Client: My target is the sigma 54 modulation protein/ribosomal protein S30EA from Nitrososphaerota: MSEKIPLYIIGLSKDEPASEILMSKFGDALEKVQQVLSDIIEAKISVKSQNPEGSRTHYDVTATVKTSKRQLVYTESGWDILKICDQLIKKLEREMPKHDDNRQRESIRKRKD

My starting design is a 91-residue minibinder: HLSHEEERRLKEEEIRKAEEVHRKMQEVVRKMKESGDPEYERMKKMTEDYIAILEQMRANNTELSNLREYLKAARKALREIRRLLEEFENQ

Where does it sit?

Consultant: Its second and third helices lie across a mostly helical site, where the target's nonpolar P17 and L82 are bordered by charged D15, E20, K25 and D86. All structures and binding outcomes here are computed, not measured. Each variant is built on the best design so far, the incumbent, and compared with it.

Client: Should I prioritize Q56→W when choosing which binders to make?

Consultant: No, predicted binding falls sharply. Q56, on binder helix 2, only grazes target S55 and R56. With tryptophan, the binder has no reliable placement. The bulky ring may not fit this edge, though there are no contacts to confirm that.

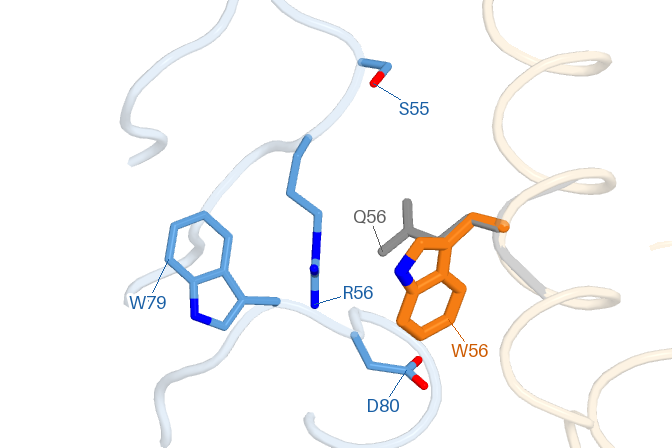
Q56→W laid onto the earlier pose, with the old side chain gray, the new one orange, and target S55, R56, W79 and D80 blue. Throughout, dashed lines are the polar contacts of just the one model drawn; the text follows the consensus of the predictions, so the two can differ.

Client: Where does M46→R land relative to the incumbent?

Consultant: Above it in predicted binding, so it becomes the incumbent. Both side chains rest against target D15 from helix 2. No salt bridge appears, but a polar, positive residue probably suits that acidic neighbor better than methionine does.

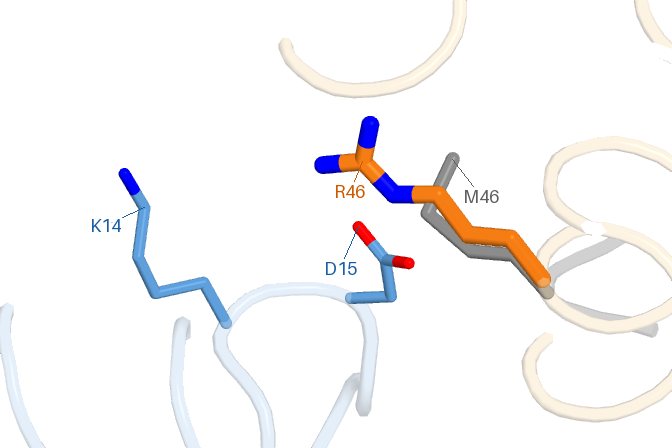
M46→R with target K14 and D15.

Client: For K72→H, which way does binding move?

Consultant: Steeply downward, in the prediction. K72 on binder helix 3 brushes target S24 and D28, whereas histidine makes no lasting contact. Other contacts rearrange, and binder K76 stops packing against target E20. Lysine's charge near D28 may matter more than its light touch suggests.

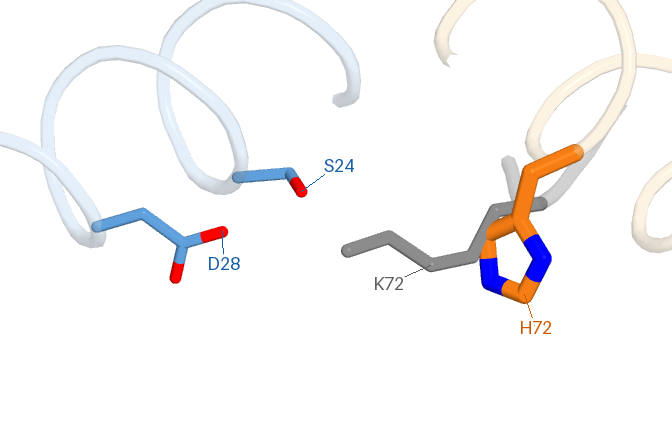
K72→H with target S24 and D28.

Client: Is Y50→F one to prioritize?

Consultant: No, expected binding is far weaker. Either ring, on helix 2, lies against target P17, so the contacts don't explain the loss. The only chemical difference is tyrosine's hydroxyl, which apparently matters.

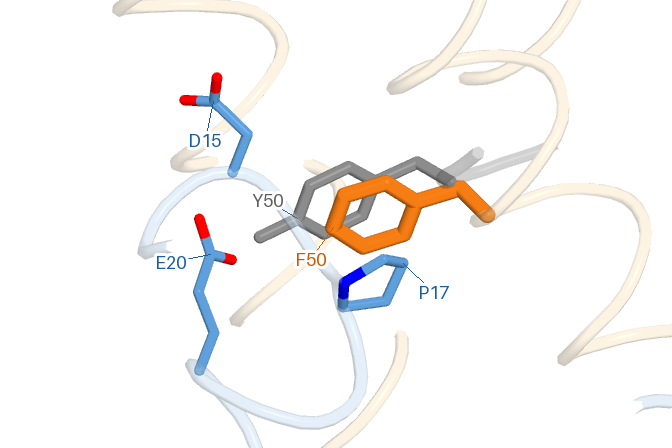
Y50→F with target D15, P17 and E20.

Client: How does I53→F rank against the incumbent?

Consultant: Above it in modelled binding, and it is carried forward with R46. Isoleucine on helix 2 reaches only target P17, while phenylalanine also meets A18, I21, I81 and L82. Binder Y70 gains contact with target I21, although binder D49 eases off P17. The larger ring seems to fill a hydrophobic patch that isoleucine leaves mostly uncovered.

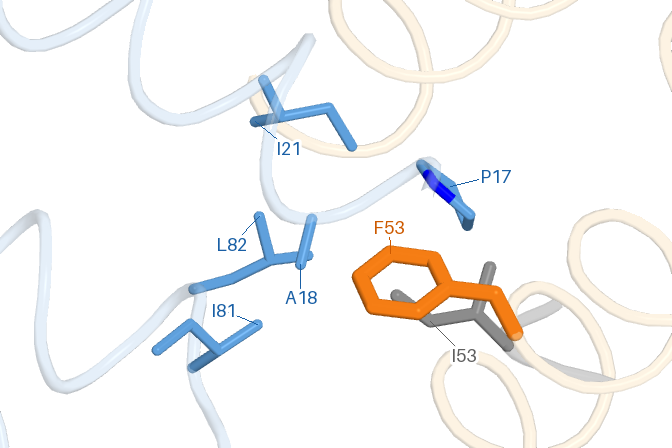
I53→F with target P17, A18, I21, I81 and L82.

Client: In which direction does F53→Y take binding?

Consultant: Downward, by prediction, so F53 stays. Tyrosine keeps target P17, I21 and I81 but loses A18 and L82, while binder D49 returns to P17. A hydroxyl is costly to bury without a partner, and it may push the ring out of its best position.

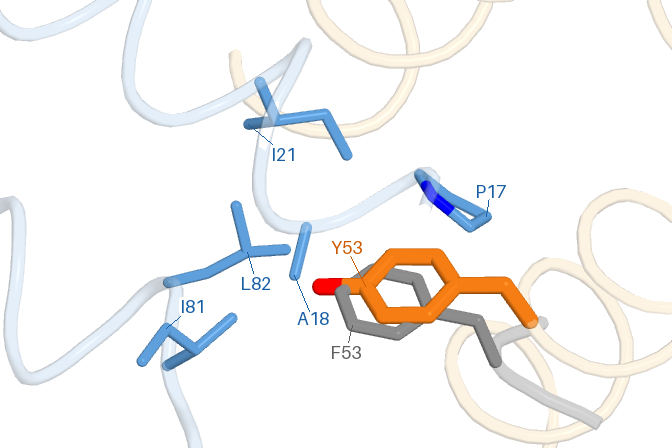
F53→Y with target P17, A18, I21, I81 and L82.

Client: Should M43→Y move up my list?

Consultant: There's no particular reason, as predicted binding is about the same. M43 on binder helix 2 just skims target D15, and tyrosine finds no stable contact. The position looks peripheral, and methionine stays.

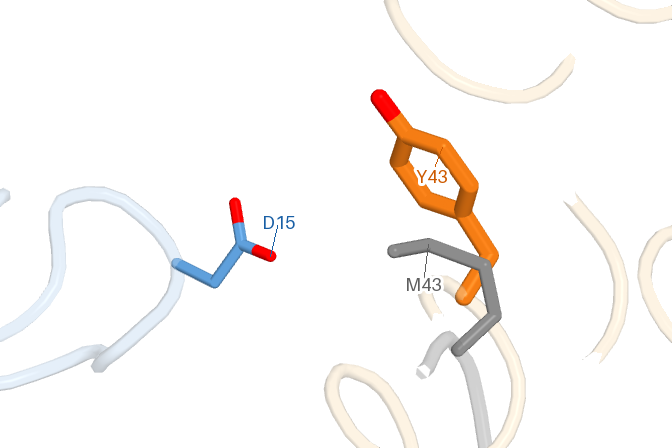
M43→Y with target D15.

Client: Where does N66→A land?

Consultant: Below the incumbent in computed binding. N66 on binder helix 3 hydrogen-bonds to target K25 and D86 and leans on L82. Alanine loses both bonds and hardly reaches L82. Asparagine's amide can both donate and accept hydrogen bonds, which likely suits a spot between opposite charges.

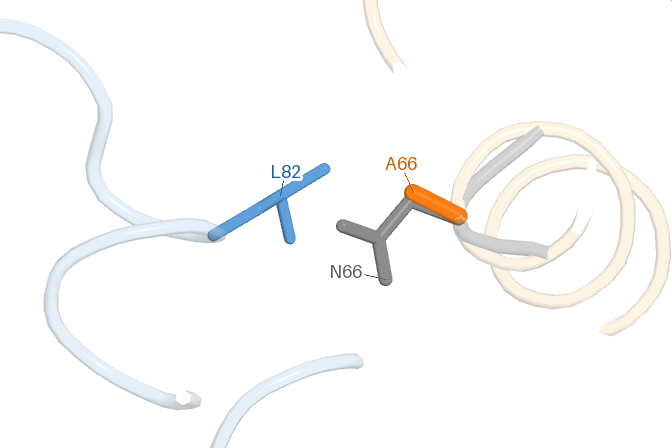
N66→A with target L82, the old binder laid onto the new pose.

Client: Which way does binding go with M57→L?

Consultant: Upward in the prediction, so L57 joins R46 and F53 in the incumbent. Both residues pack against target L82 from helix 2, and binder loop residue T62 now hydrogen-bonds to target D80. Branched, less flexible leucine may fit more snugly and help the nearby loop settle.

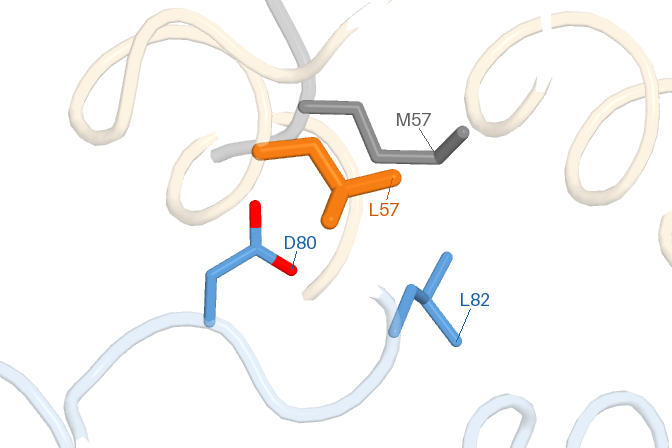
M57→L with target D80 and L82.

Client: Would you prioritize R58→M?

Consultant: No, modelled binding drops a long way. Neither residue at this helix 2 position holds a target contact, yet the binder shifts. It gains polar contacts with target E20 and D80, while its F53 loses target A18, I81 and L82. Arginine may support the binding geometry indirectly, and the new bonds apparently cannot replace the hydrophobic packing.

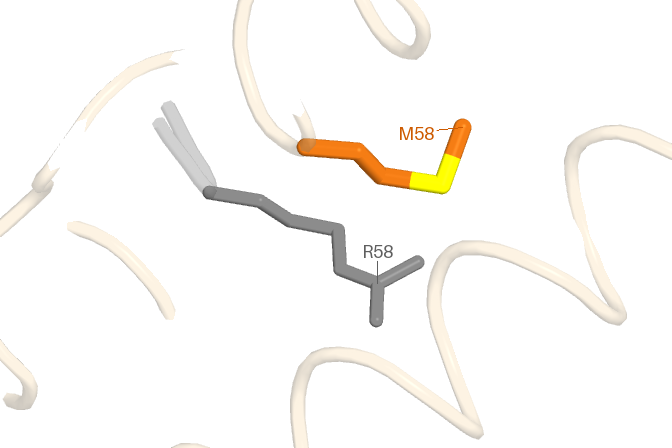
R58→M, with no target residue close enough to draw.

Client: Where does F88→Y stand against the incumbent?

Consultant: On par in predicted binding, so it isn't kept. Neither ring engages the target from this end of helix 3. Binder A73 loses its contact with target E20, at no evident cost.

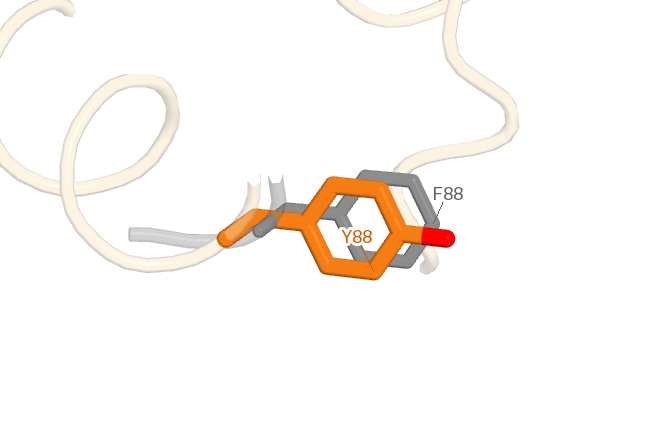
F88→Y, with no target residue within drawing range.

Client: Does D49→E move binding either way?

Consultant: No real change is expected, and D49 stays. Aspartate on helix 2 lightly touches target E16 and P17. The longer glutamate also reaches S13 and D15, but all these contacts are glancing, which is probably why they add little.

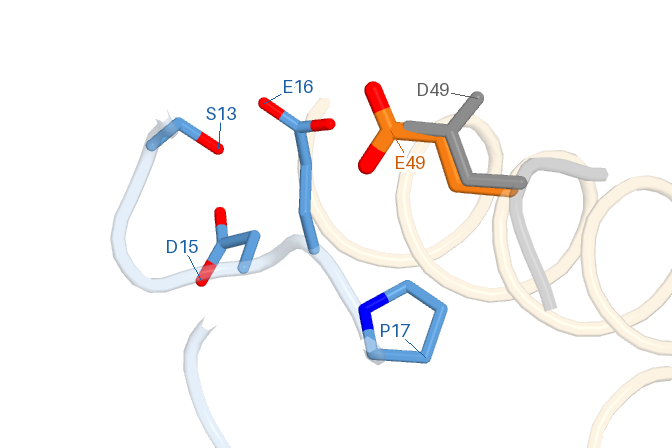
D49→E with target S13, D15, E16 and P17.

Client: Does N66→D deserve priority?

Consultant: No, predicted binding falls. Aspartate keeps target L82 and forms a salt bridge with K25, but puts a negative charge beside D86, formerly a hydrogen-bond partner. Among other shifts, binder T62 loses its bond to target D80. Repulsion plausibly outweighs the new attraction.

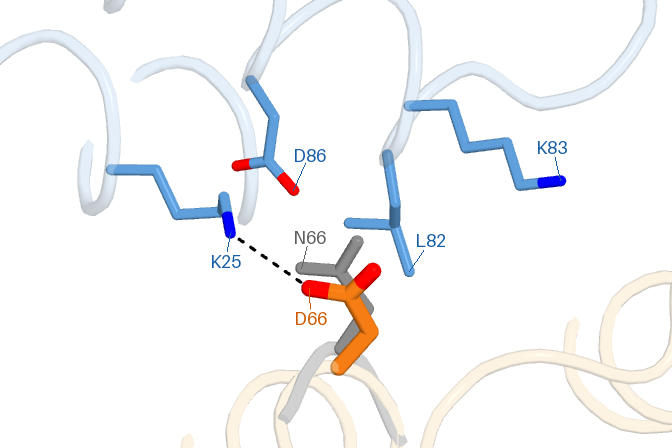
N66→D with target K25, L82, K83 and D86.

Client: And where does N66→K land?

Consultant: Below the incumbent in expected binding, so N66 stays. Lysine mirrors aspartate: it keeps target L82 and pairs with D86, but sits near the like charge of K25. Binder R46 and Y50 gain polar contacts with target E20, while binder N60, Y70 and A73 lose some packing. Either charge seems to satisfy one neighbor and repel the other.

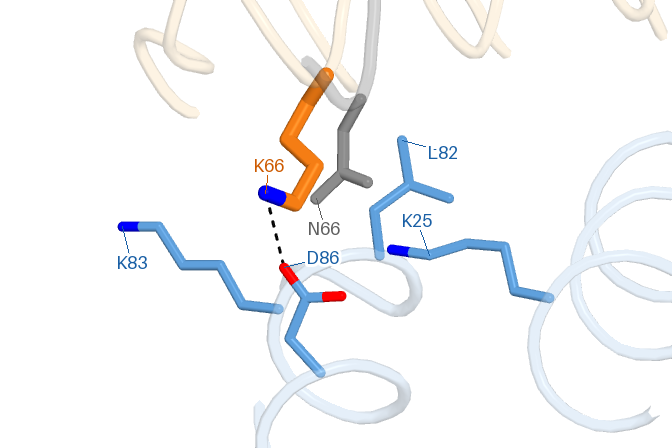
N66→K with target K25, L82, K83 and D86.

Client: For Q56→E, what is the direction of any change?

Consultant: There is essentially none in computed binding, so Q56 remains. Glutamine in the incumbent grazes target T57 and Y59. Glutamate packs against Y59 and hydrogen-bonds to it, while binder A73 leaves target E20. A new bond at the rim may do little more than replace one with water.

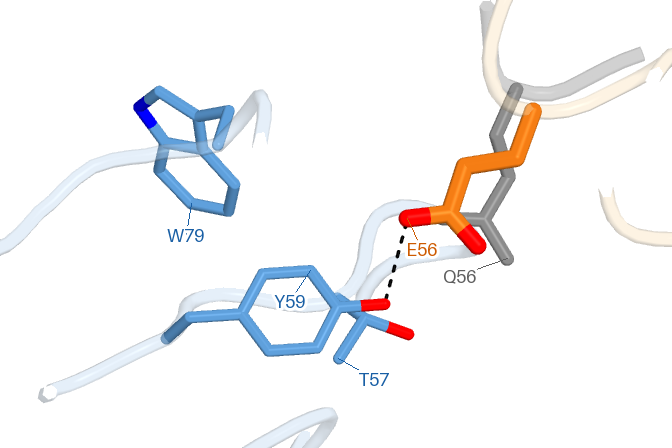
Q56→E with target T57, Y59 and W79.

Client: Should I put Y50→R forward?

Consultant: No, it is predicted to bind much more weakly. Arginine still touches target P17 and adds a salt bridge with E20. On helix 3, however, binder E69 loses its packing with target K25, and binder A73 and K76 lose theirs with E20. Taken with the phenylalanine variant, this suggests the position needs tyrosine's combination of ring and hydroxyl.

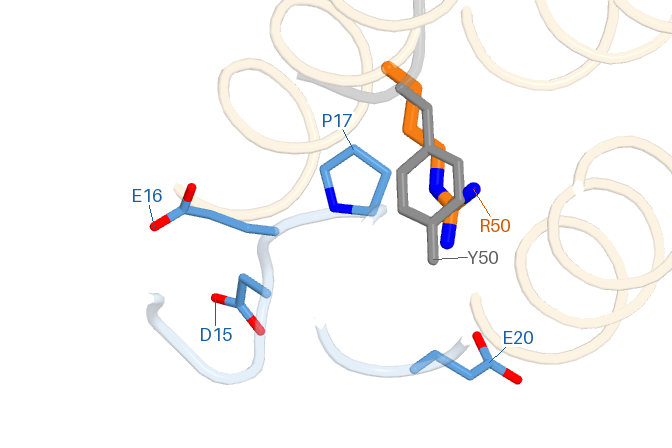
Y50→R with target D15, E16, P17 and E20.

Client: How does L57→N compare with the incumbent?

Consultant: It lands far below in predicted binding. Leucine sits against target L82, whereas the asparagine variant has no dependable pose. Since methionine and leucine both make that contact, the likely problem is a short polar group facing a hydrophobic surface.

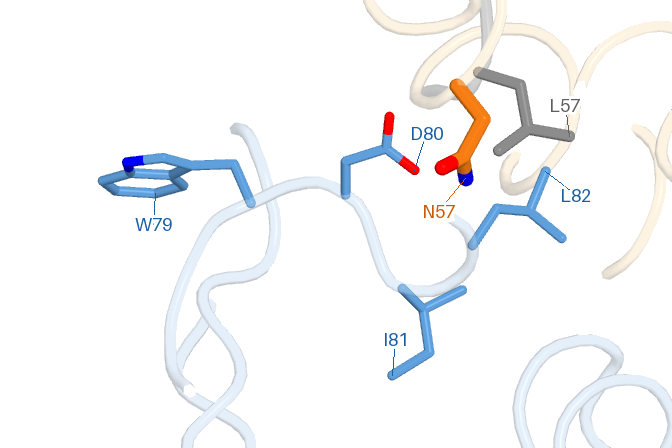
L57→N with target W79, D80, I81 and L82.

Client: Which way does R46→H shift binding?

Consultant: Neither way appreciably, as modelled, so R46 stays. Histidine keeps the packing against target D15 and hydrogen-bonds to its backbone. Binder D49 gains packing, while binder R42 and A73 lose some. Arginine's full charge may be dispensable if a polar side chain still meets D15.

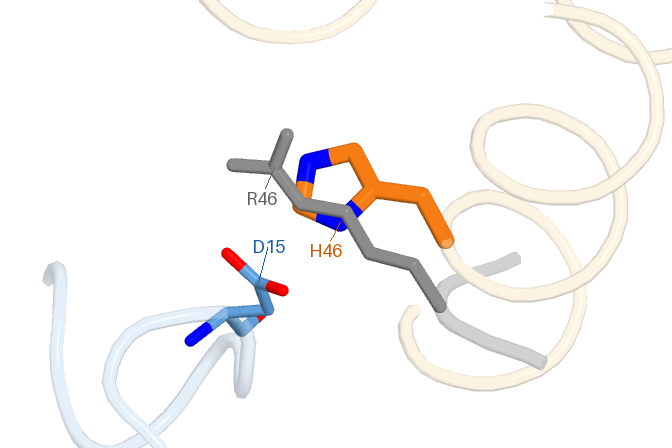
R46→H with target D15.

Client: Which design is best overall?

Consultant: The one carrying M46→R + I53→F + M57→L. It is predicted to bind far better than the start, with a confidently modelled interface: HLSHEEERRLKEEEIRKAEEVHRKMQEVVRKMKESGDPEYERMKKRTEDYIAFLEQLRANNTELSNLREYLKAARKALREIRRLLEEFENQ

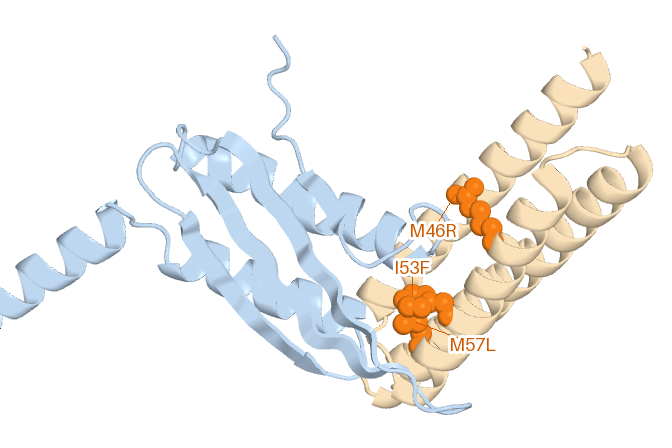
The final complex, with the target pale blue, the binder pale orange and the side chains that differ from the start as orange spheres.

Client: So what does this target want from a binder?

Consultant: The predictions favor a hydrophobic center on binder helix 2: phenylalanine at 53 against target P17, A18, I81 and L82, leucine at 57 against L82, and tyrosine at 50 against P17. From helix 3, binder Y70 and A73 cover target I21.

Around that center, they favor matched polar partners. Binder R42 and an arginine or histidine at 46 face target D15, binder K76 pairs with target E20, and binder N60 and T62 meet the target's W79 and D80 loop. At binder position 66, neutral asparagine bridges target K25 and D86 better than alanine or either charge tried.

They disfavor tryptophan at binder position 56, a hydroxyl on the ring at 53, asparagine at 57, and phenylalanine or arginine at 50. They also favor keeping binder R58 and K72, despite their scant target contact. The substitutions tried at binder positions 43, 49 and 88 matter little, and an extra salt bridge is no reason to give up established packing.